The binder covers a patch of chorismate mutase from Methanocaldococcus jannaschii that runs from the end of one helix, across a loop and along the next helix, with mostly nonpolar side chains at one end and mostly charged ones at the other.

Target sequence: MIEKLAEIRKKIDEIDNKILKLIAERNSLAKDVAEIKNQLGIPINDPEREKYIYDRIRKLCKEHNVDENIGIKIFQILIEHNKALQKQYLEETQNKNKK

Starting design, a 76-residue minibinder: NELEDELNRAQHEYRSFKRYKQYAKARYRRARAAGDRADARLARRIVRQFRAAMRSRKREIRVVKRLLRRQRRAQQ

Backbone model:
């Protein structure tokens, strides 16, 4: 029983590592998205795009038997952080170009 | 349903590109007014790119709608 608990906790630790790896990979795309938006003159804030993303997250929660309230909270944090990363990248790029 | 998801994605992209095209058209008008020929050429190229992407999505939407009608008829 105690060894079973240790085995389960090890699986949780491995899953947590995979989640953070995927979050990092997702975040790394913010630079590419910001660059393309800048070249095309598209604003970072896009409420209709955000609505589409949240609708898709709700469907995915249902498909994977994840509580929708939990899934939305997690992705709200990820989406808001992604927008902040895009803004930061644009500011850094514009500053380099001025020099 | 995969076909419904494909339709939703394609329709979303079409509407988004239509909005984005307006930003490029506004950029073109500003570049013309400022005498910035290089930026005007760039903005016009971007307008054409969105227009082509919209045509591609319109064709995709027609195909997916046809497949959806066939799928629904086969389930009756």
């Amino acid at each position: 029983m105690i060894e079973k608990l240790a085995e389960i906790r090890k699986k949780i630790d491995e899953i947590d590592n995979k989640i953070l790896k995927l979050i990092a990979e997702r975040n790394s795309l913010a630079k590419d998205v910001a660059e393309i938006k800048n070249q095309l003159g598209i604003p970072i804030n896009d409420p209709e795009r955000e609505k589409y993303i949240y609708d898709r997250i709700r469907k995915l929660c249902k498909e994977h038997n994840v509580d929708e309230n939990i899934g939305i909270k997690i992705f709200q944090i990820l989406i808001e952080h992604n927008k902040a990363l895009q803004k930061q990248y644009l500011e850094e790029t514009q500053n380099k170009n001025k020099k | 349903n995969e076909l419904e998801d494909e339709l939703n994605r394609a329709q979303h992209e079409y509407r988004s590109f239509k909005r984005y095209k307006q930003y490029a058209k506004a950029r073109y008008r500003r570049a013309r007014a400022a005498g910035d020929r290089a930026d005007a050429r760039l903005a016009r190229r971007i307008v054409r790119q969105f227009r082509a992407a919209m045509r591609s999505r319109k064709r995709e939407i027609r195909v997916v709608k046809r497949l959806l009608r066939r799928q629904r008829r086969a389930q009756q």

On the binder's first helix, D5 forms a salt bridge with target K59, and H12 hydrogen-bonds to target R49 while resting against it and Y52. R19 pairs with target D46 and E48, Y20 meets target I42 and D46, and Y23 lies on target P43. On the second helix, I46 and F50 cover target L40, with F50 also reaching I42. All structures and binding outcomes here are computed, and none has been tested experimentally.

There is reason to expect that Y14K, Q49M and M54H together leave binding about as it was. Binder positions 14 and 54 make no lasting contact before or after, and M49 only grazes target L40, as the glutamine does. The starting sequence remains the working design.

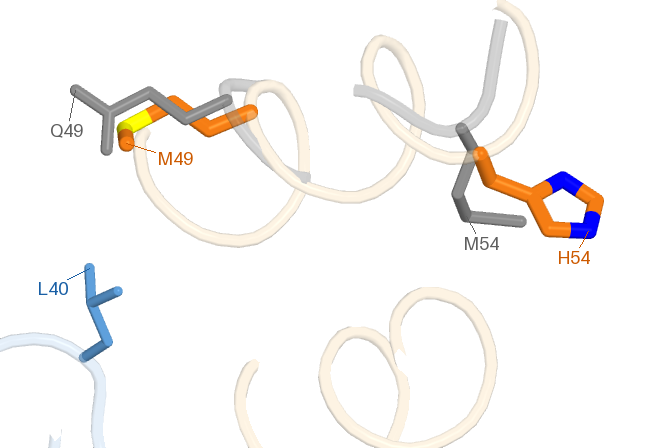
Q49M and M54H with target L40, showing old side chains in gray, new ones in orange and the target in blue. Only one of the repeated predictions is pictured each time, with dashes for its possible hydrogen bonds; the description keeps to bonds found in a majority of the models.

The interaction between the target and the R19I, Q49M, A53G, V63I candidate is predicted to suffer. I19 gives up the salt bridges to target D46 and E48 and scarcely reaches E48. M49 settles against target L40, but binder F50 leaves it. Positions 53 and 63 stay off the target, and no single replacement can be blamed.

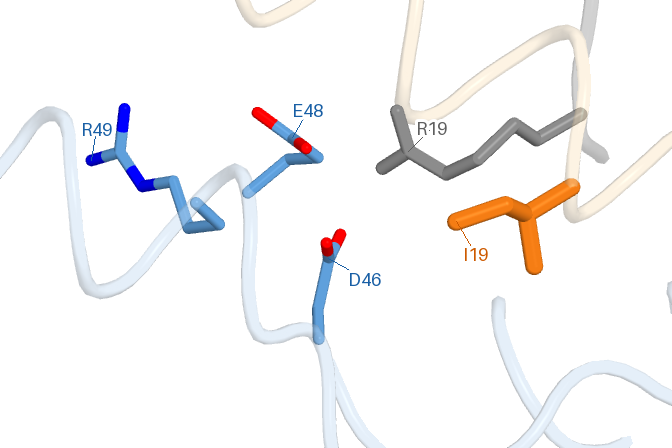
R19I beside target D46, E48 and R49.

All told, the R19T, D39E, Q49E, A53G candidate is modelled to bind more weakly. T19 loses the arginine's contacts and supplies none, E49 only brushes target L40, and positions 39 and 53 remain unengaged. Binder R15 picks up target E48, apparently without making up the difference.

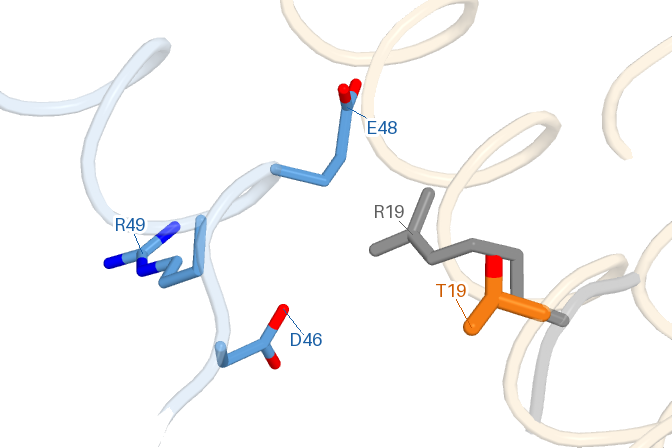
R19T beside target D46, E48 and R49.

The predicted outcome of N8A, R9F, E13L and R57A is a slight gain in binding. A8 and F9 skim target Y52 like their predecessors, position 8 loses a faint touch on target K59, and the other two sites make no contact. The contacts do not explain the gain. All four replacements enter the working design.

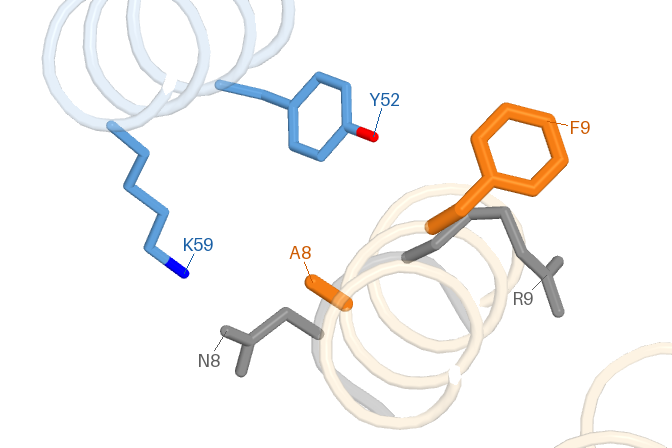
N8A and R9F with target Y52 and K59.

There is reason to expect that A8E, H12Y and E60K make binding weaker. E8 gains a salt bridge to target K59, Y12 keeps the histidine's contacts with target R49 and Y52, and K60 is outside the interface. Nothing in these contacts accounts for the loss, though the larger ring may fit less well.

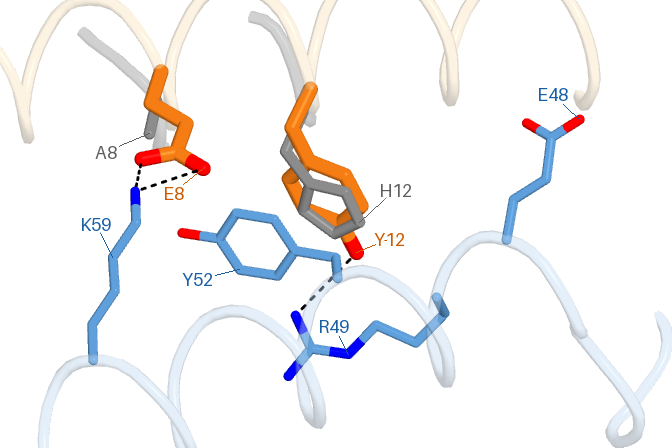
H12Y and A8E with target E48, R49, Y52 and K59.

With A8L, H12I, R19N and F50W, the modelled interaction suffers badly. The binder cannot be placed reliably, so its new contacts are unknown. Isoleucine cannot make the histidine's side-chain hydrogen bond to target R49, nor asparagine the arginine's salt bridges, and several simultaneous disruptions may be responsible.

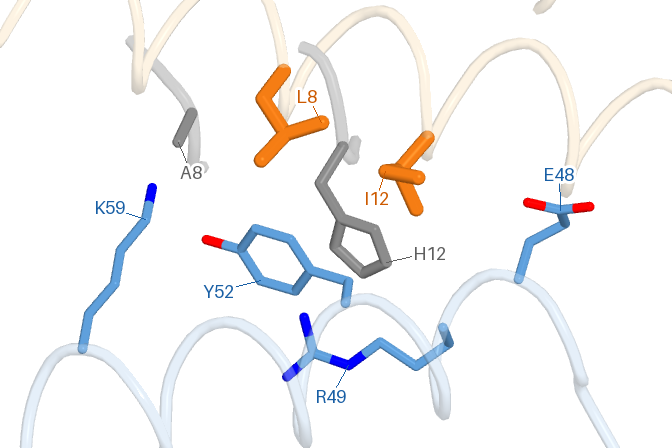
H12I and A8L with target E48, R49, Y52 and K59.

All told, the K25I, V64L candidate is predicted to bind much like the working design. Neither site engages the target with either side chain. A new salt bridge between binder E4 and target K59 brings no evident benefit, and the replacements are not kept.

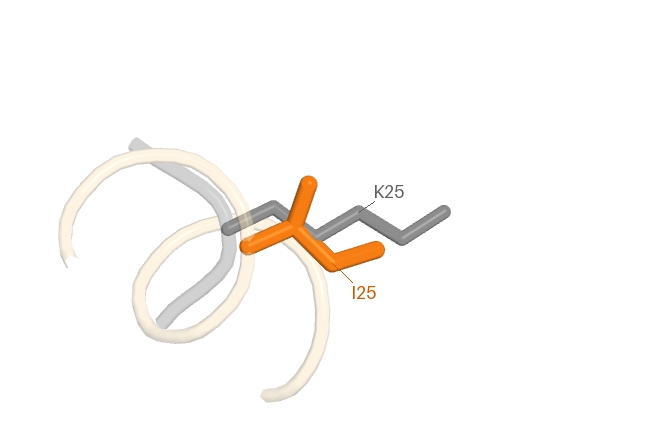
K25I, with no target residue close enough to draw.

The computed outcome of Q22G and V63I is no real change in binding. Both positions lack steady target contact before and after. Glycine generally costs a helix some stability, but it appears tolerated at position 22. The working design stands.

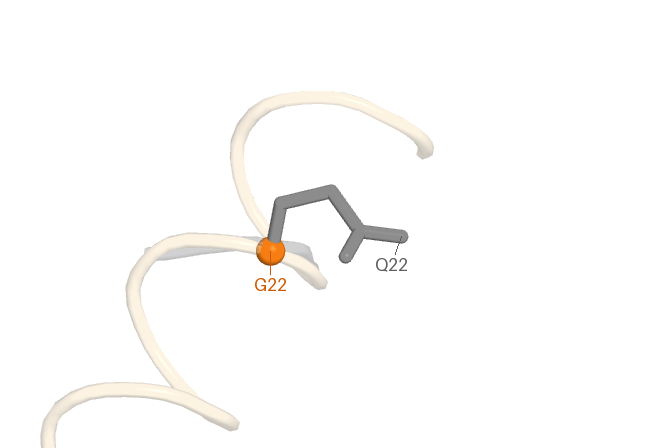
Q22G, with no target residue nearby.

A8I and H12L together are expected to weaken binding. I8 rests on target Y52 and L12 on target E48 and Y52, but the hydrogen bond to target R49 disappears, and binder F50 slips off target L40. Added nonpolar contact seems a poor substitute for the histidine's fit among these charged residues.

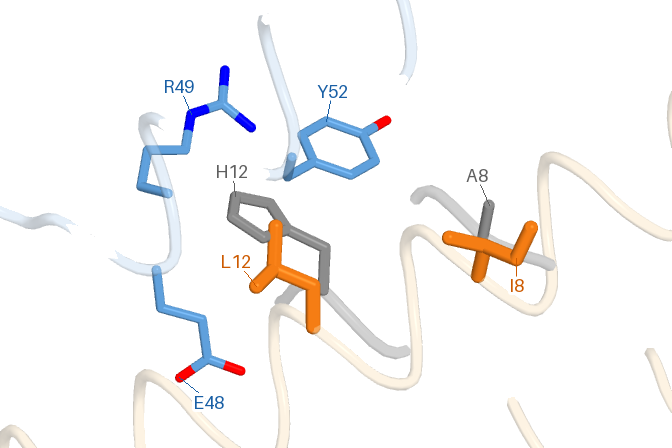
H12L and A8I with target E48, R49 and Y52.

The interaction between the target and the E6R, Q49M, R62K candidate is essentially unaffected in the prediction. M49 again just grazes target L40, and positions 6 and 62 stay clear. Binder D5 gains a salt bridge to target R56, but the candidate is not carried forward.

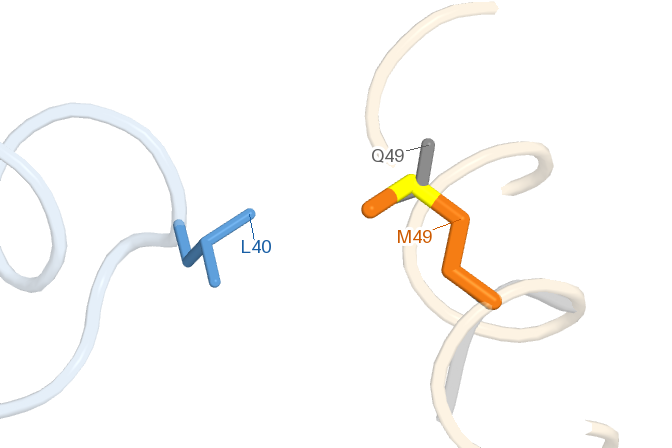
Q49M beside target L40.

All told, the A8Y, F9V, H12D, Y23W candidate is predicted to bind far more weakly, and no dependable arrangement of the complex emerges. The replaced side chains span the interface from target Y52 to P43. Aspartate at position 12 might be repelled by target E48, although its effect cannot be separated from the rest.

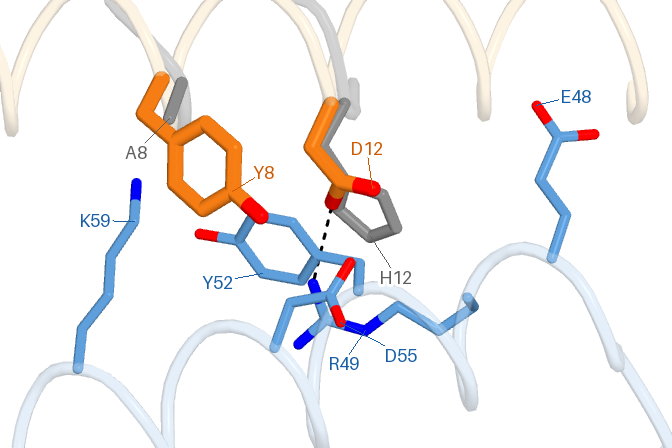
H12D and A8Y with target E48, R49, Y52, D55 and K59.

The modelled outcome of D39E, Q49M and A53G is a slight gain in binding. M49 now lies against target L40, and binder R27 hydrogen-bonds to the backbone of target Q39. E39 and G53 make no contact. Methionine has settled onto L40 only in candidates that also carry G53, so the glycine, a helical turn away, may help it fit. All three join the working design.

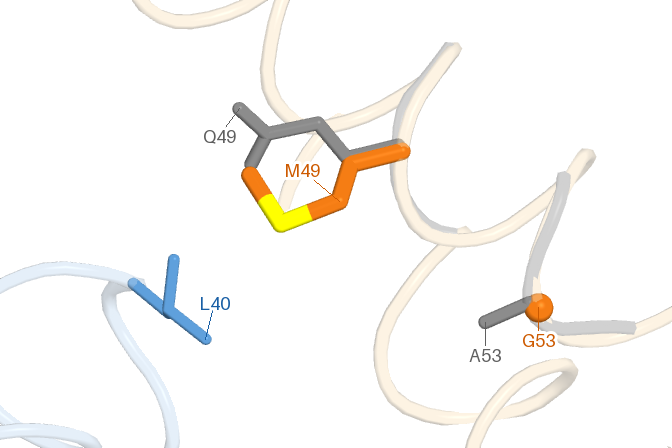
Q49M and A53G with target L40.

There is reason to expect that D5W and H12F make binding weaker. W5 leans on target R56 and K59, removing a like-charge approach to target E63 but also the salt bridge to K59. F12 contacts target E48, R49 and Y52 without a hydrogen bond. Trading polar pairings for aromatic bulk plausibly suits this charged helix poorly.

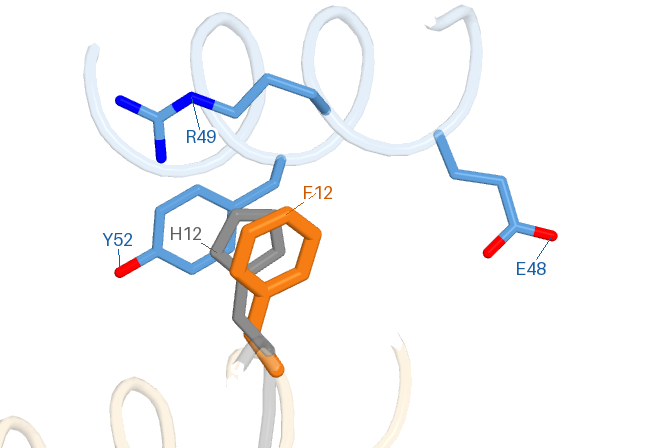
H12F with target E48, R49 and Y52.

With H12M, R27W and F50K, the predicted interaction suffers severely, and the binder's position becomes uncertain. The side chains that hydrogen-bond to target R49 and Q39 are gone, and a charge replaces the ring covering target L40 and I42. Any of these could contribute.

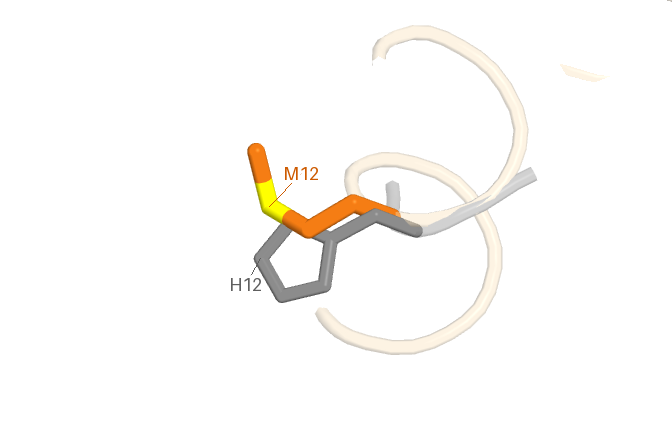
H12M, with the old binder laid onto the new pose and no target residue close enough to draw.

All told, the D5E, H12F, F17Y candidate is computed to bind far more weakly. E5 preserves the salt bridge to target K59, and position 17 stays off the target. F12 still rests on target R49 and Y52 but lacks the hydrogen bond. That again points toward the histidine, without explaining the size of the loss.

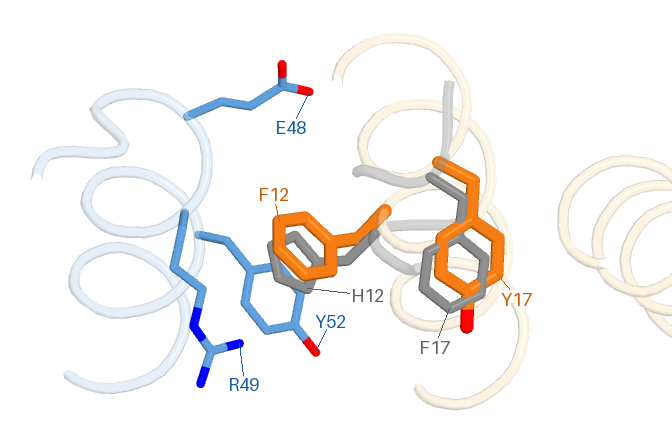
H12F and F17Y with target E48, R49 and Y52.

The predicted outcome of R19I and V63I is a gain in binding. I19 surrenders the salt bridges to target D46 and E48 yet stays against E48, while I63 makes no contact. Binder H12 and R15 also close onto E48, and F9 onto target Y52. The same pair appears in an earlier, weaker candidate, so its value seems to depend on the surrounding sequence, perhaps on F9. Both enter the working design.

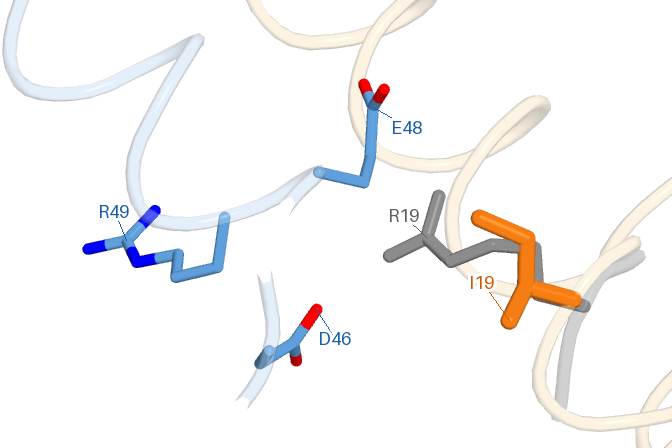
R19I beside target D46, E48 and R49.

N1Y, F9V and S16H together are expected to make binding much weaker, and the model offers no trustworthy placement. Valine removes the ring lying on target Y52, while larger side chains arrive where N1 and S16 brush target K59 and E48, respectively. Lost aromatic contact and crowding are both possible causes.

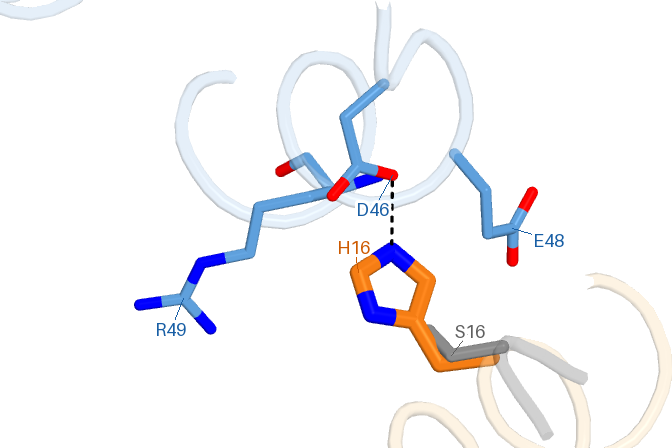
S16H beside target D46, E48 and R49.

The interaction between the target and the V47A, V64L candidate is predicted to be largely unaffected. Neither position holds a target contact. Binder R27 lets go of target Q39, and I46 of target L40, which suggests that these contacts are dispensable here. The working design is unchanged.

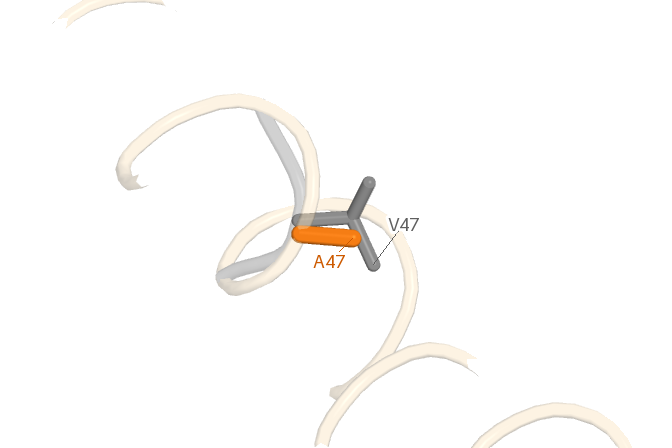
V47A, with no target residue nearby.

The best design overall carries N8A, R9F, E13L, R19I, D39E, Q49M, A53G, R57A and V63I. It is predicted to bind far better than the start, with moderate confidence in the modelled interface.

Final sequence: NELEDELAFAQHLYRSFKIYKQYAKARYRRARAAGDRAEARLARRIVRMFRAGMRSAKREIRIVKRLLRRQRRAQQ

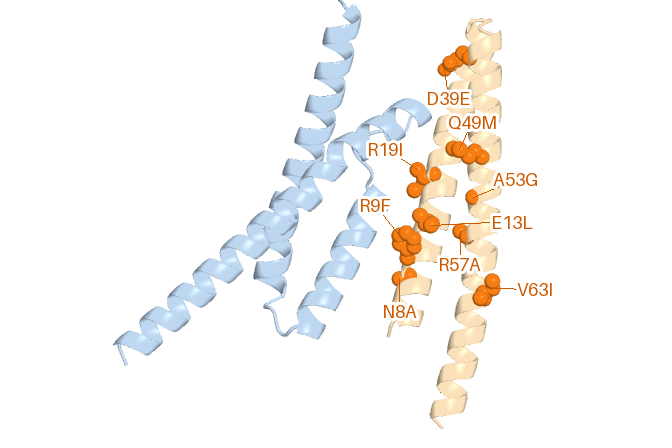
The whole final complex, with the target pale blue, the binder pale orange and side chains that differ from the start as orange spheres.

The predictions favor an interface centered on binder H12, whose compact polar ring hydrogen-bonds to target E48 and R49 and rests on Y52. Around it they favor an acid at position 5 for target K59, an aromatic ring at 9 for Y52, and R15 with I19 against E48, although the isoleucine appears in an improved design only alongside the earlier accepted replacements. Along the target's loop, Y20 supplies a ring for I42 and a hydrogen bond for D46, and Y23 covers P43. Nonpolar I46, M49 and F50 gather around target L40, with R27 reaching the neighboring Q39 backbone.

The predictions mainly disfavor replacing H12: every candidate that does so fares worse, whether the substitute is aromatic, aliphatic or acidic, though none changes it alone. Valine at 9 and tryptophan or lysine at 50 also warrant caution, since they appear only in combinations with large predicted losses. Changes confined to positions away from the target make little difference, and an extra salt bridge is no assurance of stronger predicted binding.